Interviewer: The target is ribosome-binding factor A from Bacteroidales: MENTRLNRIERLLQKELGDMFIHVSSTFKGTILSVSEVRISPDLSVAKAYISVFPQSQSEYVIETLKNSSRSIRYELGKRIKNQVRVIPELIFKLDETLDKLETIDRLLAIDRDAVNAAEENDSEPQKD

The starting binder is a nanobody, numbered sequentially along its chain: QVQLVESGGGLVQAGGSLKVSCAASGRTPSINVLAWFRQAPGKEREFVSGINNNGFSAYADSVKGRFTISRDNTKNTVSLQMDSLKPEDTAVYYCAAQLYDSGRRRYKPGMAYWGQGTQVTVSS

The predicted pose of the binder on its target:
């Protein structure tokens, strides 16, 4: 029963935040923002919203902008859901981990990677769309 | 598994309009982004437009203002209205889908499924 209520609140927050982000699409030109998951604390005081960004090149700009606007976003969220929850949680925005982010790290490490590739003898095809 | 089927391609004169559509069929898990990509002969596939399940959309600079993406979540269909077409828009247009991975509770990276494509040809 408690898990069902938390799950319902998480789905509500995911939907409402996703809908709200449409209204700021001009701020993030050429980029699609999605809320992939919301995890809410058991006491409902904090919600982590995981943000998927397409294309990934805009990820840092997007997440920094959301973090700087978190109080304003929370205020608008509260107006949308005030009749459905008693407490409007504080919002923490996290990037959804992606292969593009991992590829960037691997690319930087590949400058010194000759020994690693040779030792592994991996012929993987890590190309991603 | 998901199958994406494009339709609506064809031949049109420059300045004209065309609408391409894409329908998802089969066992369709949660789909987030539905997107259009295109590939002209001898060129790499490029992003054209996409829209997520909330309706948040984006466009490549080369088509902004001329193309309009729309989506019907009830039918898992996406359409691309292409106006003021130019010969440079000639390409095979592919529909692609980003799926939700319920096991990870995250969207899958990139586009997980691709259609076979529909030819759009814009004559001078």
């Amino acid at each position: 029963m408690e898990n069902t209520r938390l799950n319902r609140i998480e789905r509500l927050l995911q939907k409402e935040l996703g809908d709200m982000f449409i209204h700021v699409s001009s701020t993030f030109k050429g980029t699609i923002l999605s809320v992939s998951e919301v995890r809410i604390s058991p006491d409902l005081s904090v919600a982590k919203a995981y943000i998927s960004v397409f294309p990934q090149s805009q990820s840092e700009y997007v997440i920094e902008t959301l973090k700087n606007s978190s109080r304003s976003i929370r205020y608008e969220l509260g107006k949308r859901i005030k009749n459905q929850v008693r407490v409007i949680p504080e919002l923490i925005f996290k990037l959804d981990e992606t292969l593009d982010k991992l590829e960037t790290i691997d690319r930087l490490l590949a400058i010194d990677r000759d020994a690693v590739n040779a030792a592994e003898e991996n012929d993987s095809e890590p190309q991603k769309d | 598994q998901v199958q994406l089927v494009e339709s609506g391609g064809g031949l049109v004169q420059a300045g004209g309009s065309l609408k391409v559509s894409c329908a998802a069929s089969g066992r369709t898990p949660s789909i987030n982004v539905l997107a259009w990509f295109r590939q002209a002969p001898g060129k790499e596939r490029e992003f054209v437009s996409g829209i997520n399940n909330n309706g948040f959309s984006a466009y490549a600079d080369s088509v902004k203002g001329r193309f309009t993406i729309s989506r019907d979540n009830t039918k898992n269909t996406v359409s691309l209205q292409m106006d003021s077409l130019k010969p440079e828009d000639t390409a095979v247009y592919y529909c692609a889908a980003q799926l939700y991975d319920s096991g990870r509770r995250r969207y899958k990276p990139g586009m997980a499924y691709w259609g076979q494509g529909t030819q759009v040809t814009v004559s001078s």

Where does it sit?

Designer: Its CDR2 loop covers a hydrophobic patch around the target's Phe21, Ile22, Ile32 and Leu33, while CDR3 reaches toward the acidic Glu37 and Asp96. All structures and binding changes here are computed, not measured. Each mutant is compared with the parent, the best design so far.

Interviewer: Binder Asn52 touches target Ile32 and hydrogen-bonds to Ser34 and the Leu33 backbone, while binder Arg105 salt-bridges to Glu37. What about asparagine 52 to alanine with arginine 105 to tyrosine?

Designer: Predicted binding is greatly reduced, and no reliable pose emerges. Losing those polar interactions may be why, but the swaps can't be separated.

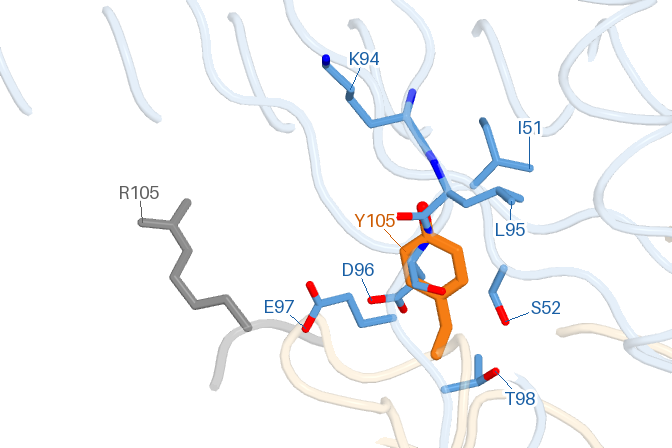
Arginine 105 to tyrosine, old side chain gray and new orange, with target residues including Asp96 and Glu97 in blue. Dashes in these pictures mark polar contacts in a single prediction; the text goes by what most predictions agree on, which may be fewer bonds.

Interviewer: And tyrosine 107 to glycine? The ring lies against target Ser34, Ser36 and Ser52.

Designer: That sharply reduces predicted binding and leaves the placement uncertain. Glycine probably both removes a broad packing surface and loosens the loop.

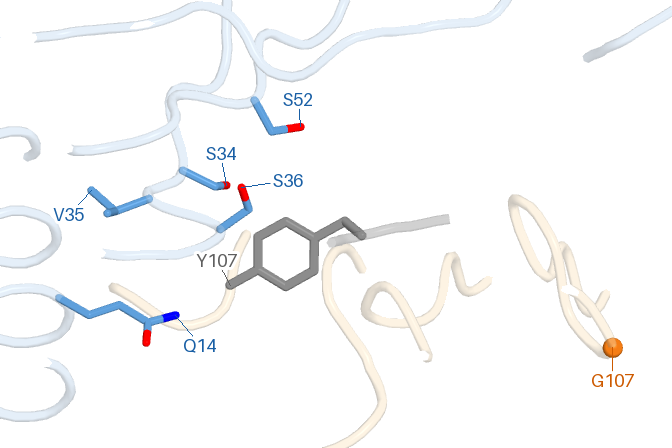
Tyrosine 107 to glycine, beside target Ser34, Ser36 and Ser52.

Interviewer: What about arginine 104 to proline, where the arginine has no lasting target contact?

Designer: Predicted binding falls steeply, with no dependable pose. Lost contacts don't explain it; proline may restrict the backbone shape CDR3 needs.

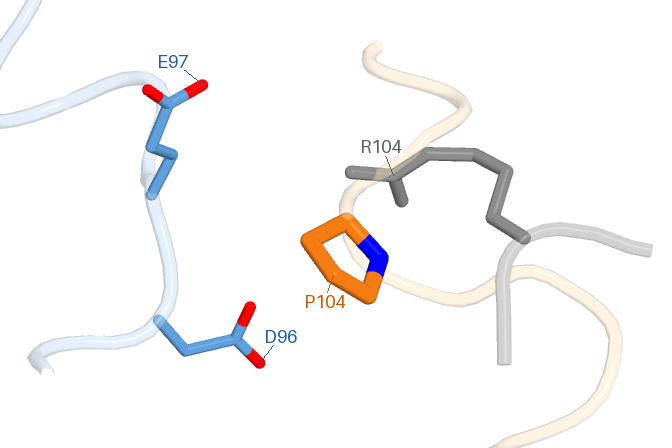
Arginine 104 to proline, with target Asp96 and Glu97.

Interviewer: Binder Arg106 salt-bridges to target Glu37 and Asp96 and rests against Tyr50, near the like-charged Arg39. How does arginine 106 to glycine fare?

Designer: Predicted binding is much reduced, and the pose is unresolved. The salt bridges and packing seem to outweigh any repulsion.

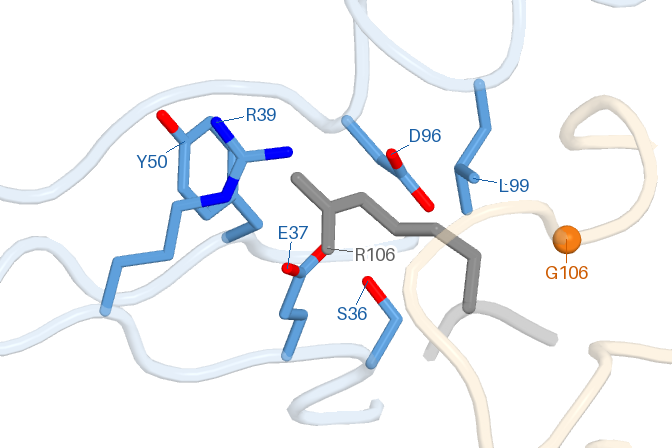
Arginine 106 to glycine, among target Glu37, Arg39, Tyr50 and Asp96.

Interviewer: Suppose arginine 106 to glycine comes with phenylalanine 56 to aspartate. That ring contacts target Phe21, Ile22, Ser25, Ile32 and Leu33.

Designer: There is a large predicted loss and no trustworthy pose. Burying a charge in that patch is probably costly, but the glycine swap does great damage alone.

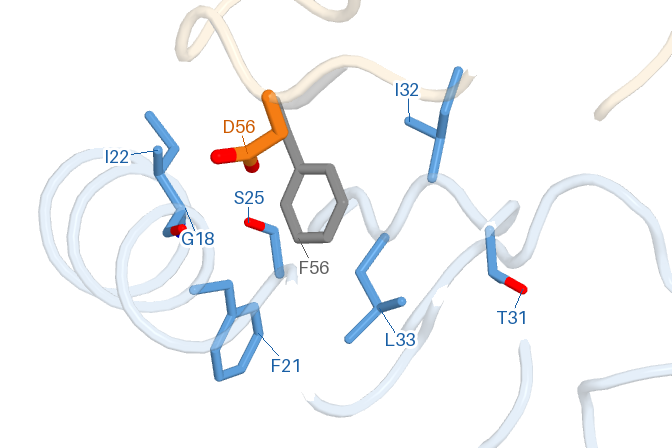
Phenylalanine 56 to aspartate, facing target Phe21, Ile22 and Ile32.

Interviewer: And asparagine 52 to tryptophan, where the amide bonds to target Leu33 and Ser34?

Designer: Predicted binding is severely reduced. No clear pose forms, plausibly because the bulky ring crowds the strand and can't reproduce both hydrogen bonds.

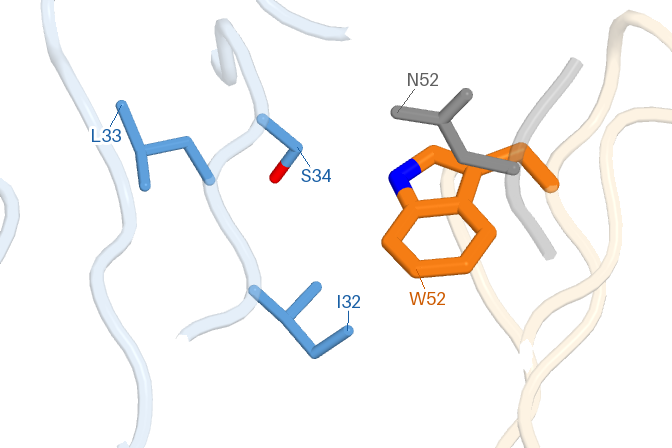
Asparagine 52 to tryptophan, beside target Ile32, Leu33 and Ser34.

Interviewer: What about phenylalanine 56 to asparagine, on the hydrophobic patch, with alanine 58 to glycine? The alanine sits against target Gly30, Thr31 and Ile32.

Designer: Predicted binding is reduced. Binder Asn56 trades the packing for a hydrogen bond to the target's Leu33 backbone, and Gly58 only grazes its neighbours. The binder shifts, so its Asn54 meets Ile22, Arg105 loses Glu37, and Arg106 stops packing against Asp96. The gains apparently don't cover the losses.

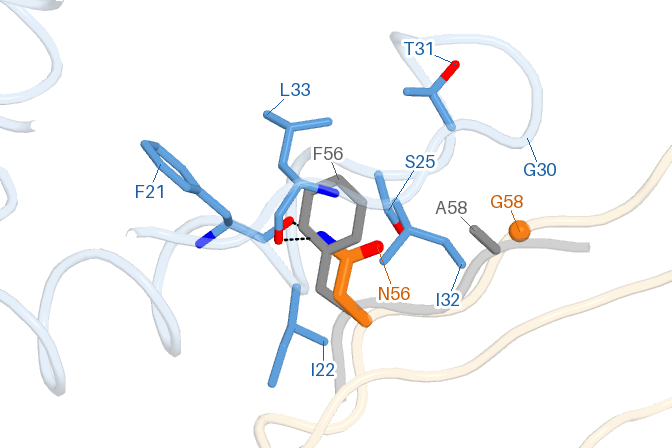
Phenylalanine 56 to asparagine and alanine 58 to glycine, with target Phe21, Ile32 and Leu33.

Interviewer: How about asparagine 52 to leucine, against the target strand from Ile32 to Ser34?

Designer: Predicted binding drops heavily, without a settled pose. Leucine is similar in size but has no polar tip, which suggests the hydrogen bonds matter.

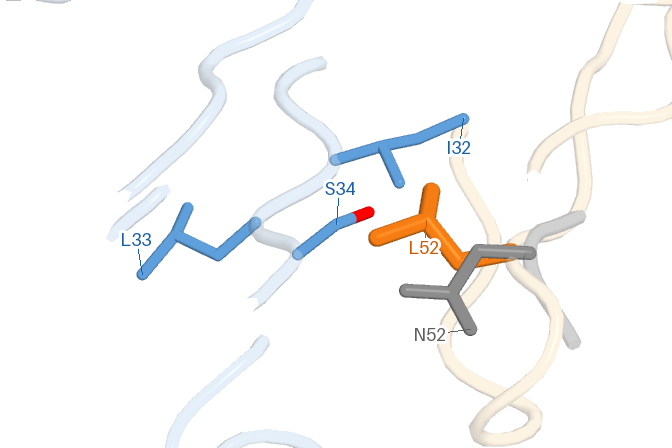
Asparagine 52 to leucine, beside target Ile32, Leu33 and Ser34.

Interviewer: Take alanine 58 to histidine with proline 109 to tyrosine. The alanine touches target Gly30 through Ile32, and the proline touches Leu99.

Designer: The pair greatly reduces predicted binding, and no convincing pose appears. Either larger side chain might crowd the interface.

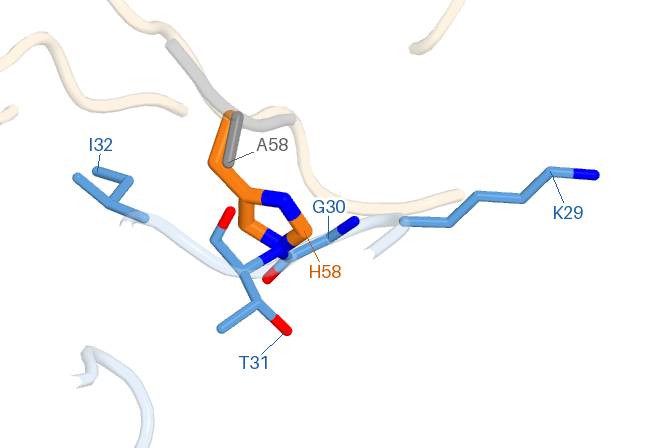
Alanine 58 to histidine, near target Gly30, Thr31 and Ile32.

Interviewer: And phenylalanine 56 to asparagine with arginine 106 to glycine, at the target's hydrophobic and acidic patches respectively?

Designer: Predicted binding is far lower and the placement doubtful. The glycine swap alone does likewise, so asparagine's share is unknown.

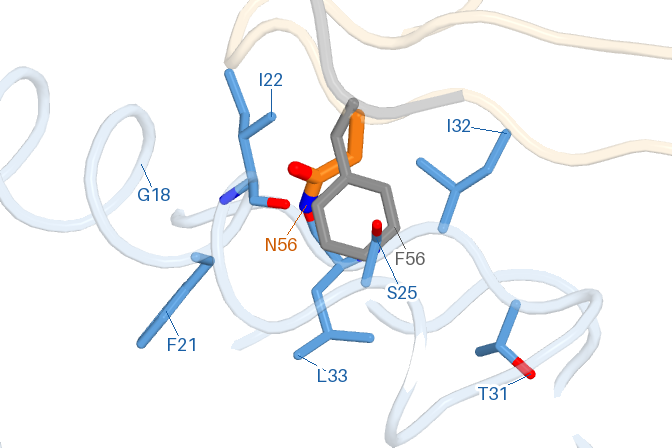
Phenylalanine 56 to asparagine, facing target Phe21, Ile22 and Leu33.

Interviewer: What of phenylalanine 56 to leucine, on that hydrophobic patch, with arginine 105 to histidine, where the arginine pairs with target Glu37?

Designer: Predicted binding is strongly reduced. In a shifted pose, binder Leu56 keeps the ring's partners, but His105 only brushes target Ser36 and Glu37. The missing salt bridge is a likely cause, though neither swap is isolated.

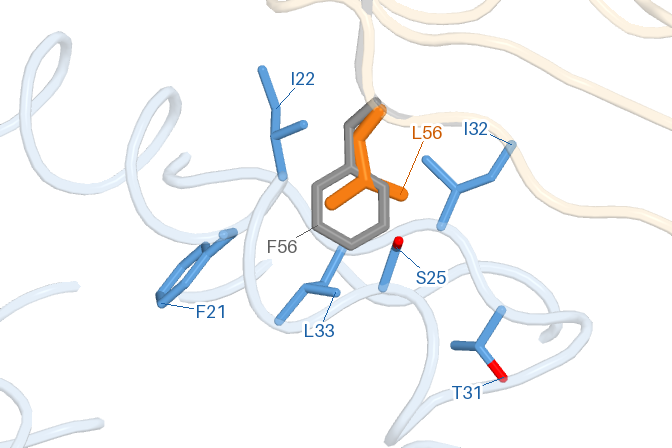
Phenylalanine 56 to leucine, against target Phe21, Ile22 and Ile32.

Interviewer: What of tyrosine 59 to serine with tyrosine 100 to phenylalanine? The tyrosines lightly touch target Gly30 and Ser36 respectively.

Designer: Predicted binding is improved, and this mutant becomes the parent. The pose adjusts, with binder Phe100 settling against Ser36 and Ser59 still skimming Gly30. Dropping the hydroxyl may let the ring approach more closely, but either swap could be responsible.

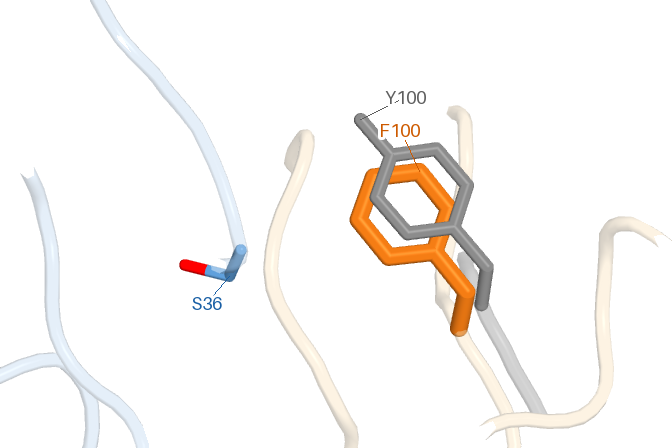
Tyrosine 100 to phenylalanine, beside target Ser36.

Interviewer: And glycine 110 to glutamine? The glycine just reaches target Gln56.

Designer: A large reduction in predicted binding follows. The binder moves, its Gln110 finds no consistent partner, and its Arg105 leaves the like-charged target Arg39. These contacts don't explain the loss; perhaps the loop needs glycine's flexibility.

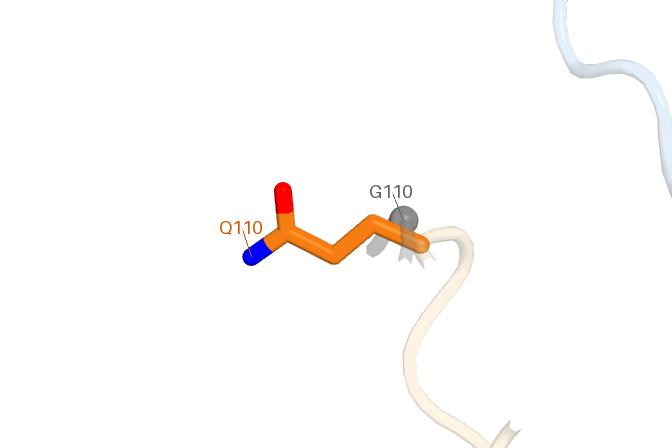
Glycine 110 to glutamine, with no target residue near enough to draw.

Interviewer: How about aspartate 101 to proline? The aspartate has no regular partner on the target.

Designer: That reduces predicted binding. As the pose changes, binder Pro101 meets target Ser36 and binder Phe56 reaches Phe28, but binder Met111 loses target Phe54. Proline may reshape CDR3 at the expense of that hydrophobic contact.

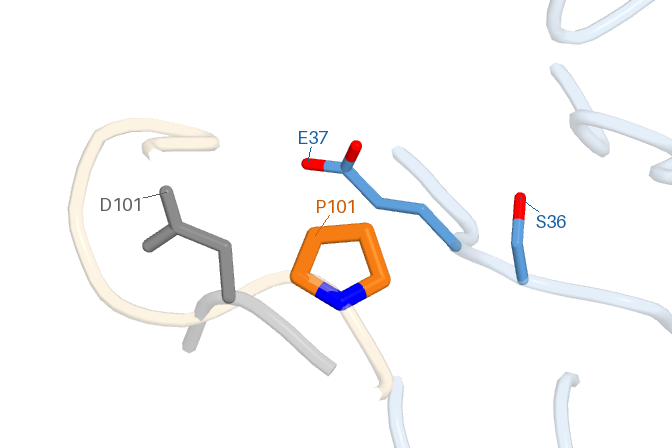
Aspartate 101 to proline, near target Ser36 and Glu37.

Interviewer: Take alanine 58 to serine, against target Gly30 through Ile32, with arginine 106 to lysine, where the arginine bridges Glu37 and Asp96.

Designer: Predicted binding is greatly reduced, with no reliable pose. Lysine keeps the charge but may not span both acids, or serine's hydroxyl may fit poorly.

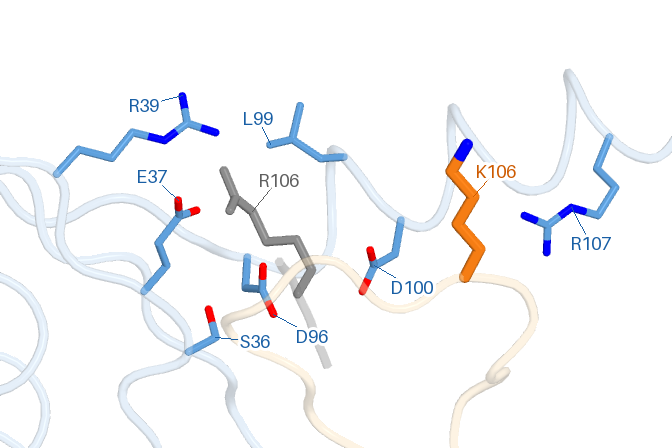
Arginine 106 to lysine, among target Glu37, Arg39 and Asp96.

Interviewer: What about serine 57 to glycine with serine 59 to tyrosine, its starting residue? These serines graze target Ile32 and Gly30 respectively.

Designer: Predicted binding falls sharply. The binder repositions, with Gly57 brushing target Ser25 and Tyr59 brushing Gly30. Such faint contacts leave the loss unexplained.

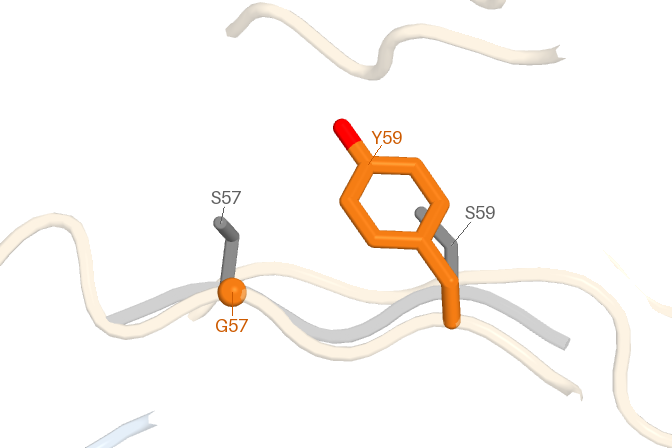
Serine 57 to glycine and serine 59 to tyrosine, with no target residue in drawing range.

Interviewer: And phenylalanine 56 to methionine, where the ring covers target Phe21, Ile22, Ser25, Ile32 and Leu33?

Designer: The swap improves predicted binding and joins Ser59 and Phe100 in the parent. The pose shifts but methionine has the same partners, so contacts alone don't explain the gain. A flexible, unbranched hydrophobic chain may follow the surface better.

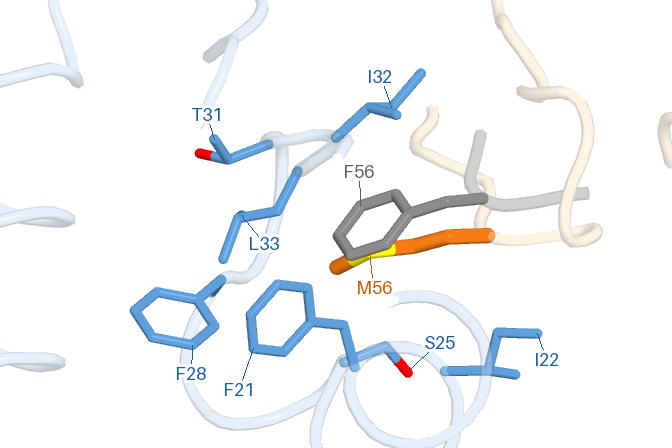
Phenylalanine 56 to methionine, against target Phe21, Ile22, Ile32 and Leu33.

Interviewer: In this parent, Arg106 bridges target Glu37 and Glu103 and lies against Tyr50 and Asp96. What does arginine 106 to glycine do here?

Designer: Predicted binding is greatly reduced. Gly106 holds no stable contact, and the binder shifts. Its Arg105 loses the Glu37 salt bridge and moves away from Arg39, and its Tyr107 leaves Ser34, although its Asn54 and Phe100 gain packing on Ile22 and Ser36. Arg106 probably helps position the whole loop.

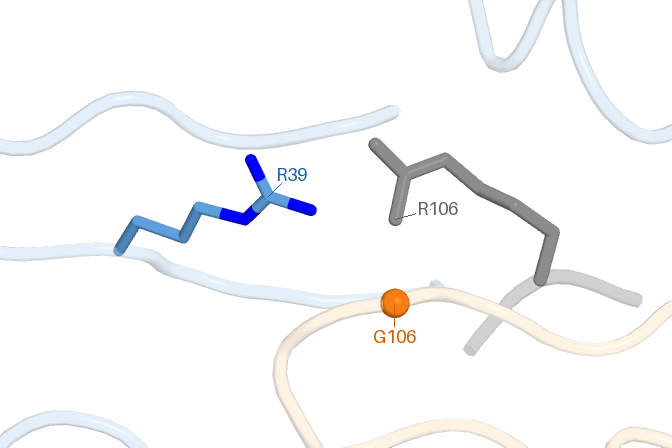
Arginine 106 to glycine, with target Arg39.

Interviewer: Which design comes out best overall?

Designer: The one carrying phenylalanine 56 to methionine, tyrosine 59 to serine and tyrosine 100 to phenylalanine. Its predicted binding is improved over the start, and its interface is modelled with confidence: QVQLVESGGGLVQAGGSLKVSCAASGRTPSINVLAWFRQAPGKEREFVSGINNNGMSASADSVKGRFTISRDNTKNTVSLQMDSLKPEDTAVYYCAAQLFDSGRRRYKPGMAYWGQGTQVTVSS

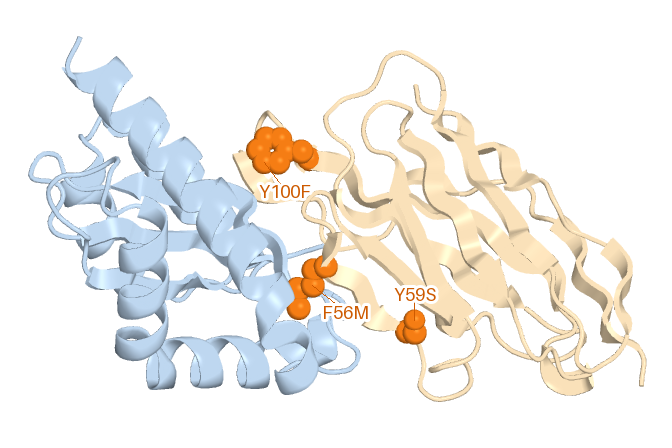
The final complex, target pale blue and binder pale orange, with the changed side chains Met56, Ser59 and Phe100 as orange spheres.

Interviewer: So what does this target want from a binder?

Designer: In CDR2, the predictions favor methionine at 56 on the hydrophobic patch and asparagine at 52 for hydrogen bonds to target Leu33 and Ser34. Small Ala58 appears to suit the neighbouring target loop, though it is never changed alone.

In CDR3, they favor arginine at 106 for the target's acids, probably arginine at 105 too, and tyrosine at 107 across the target's serines. Binder Phe47 and Met111 add hydrophobic packing on target Phe54. Binder Ser59 and Phe100 are supported only as a pair, and neither makes a firm contact in the final pose.

The predictions argue against replacing Asn52 with hydrophobic residues, stripping the side chains from 106 or 107, and probably putting polar residues at 56. They also disfavor proline at 101 or 104 and glutamine at 110, where residues with little target contact may still set the loop's shape.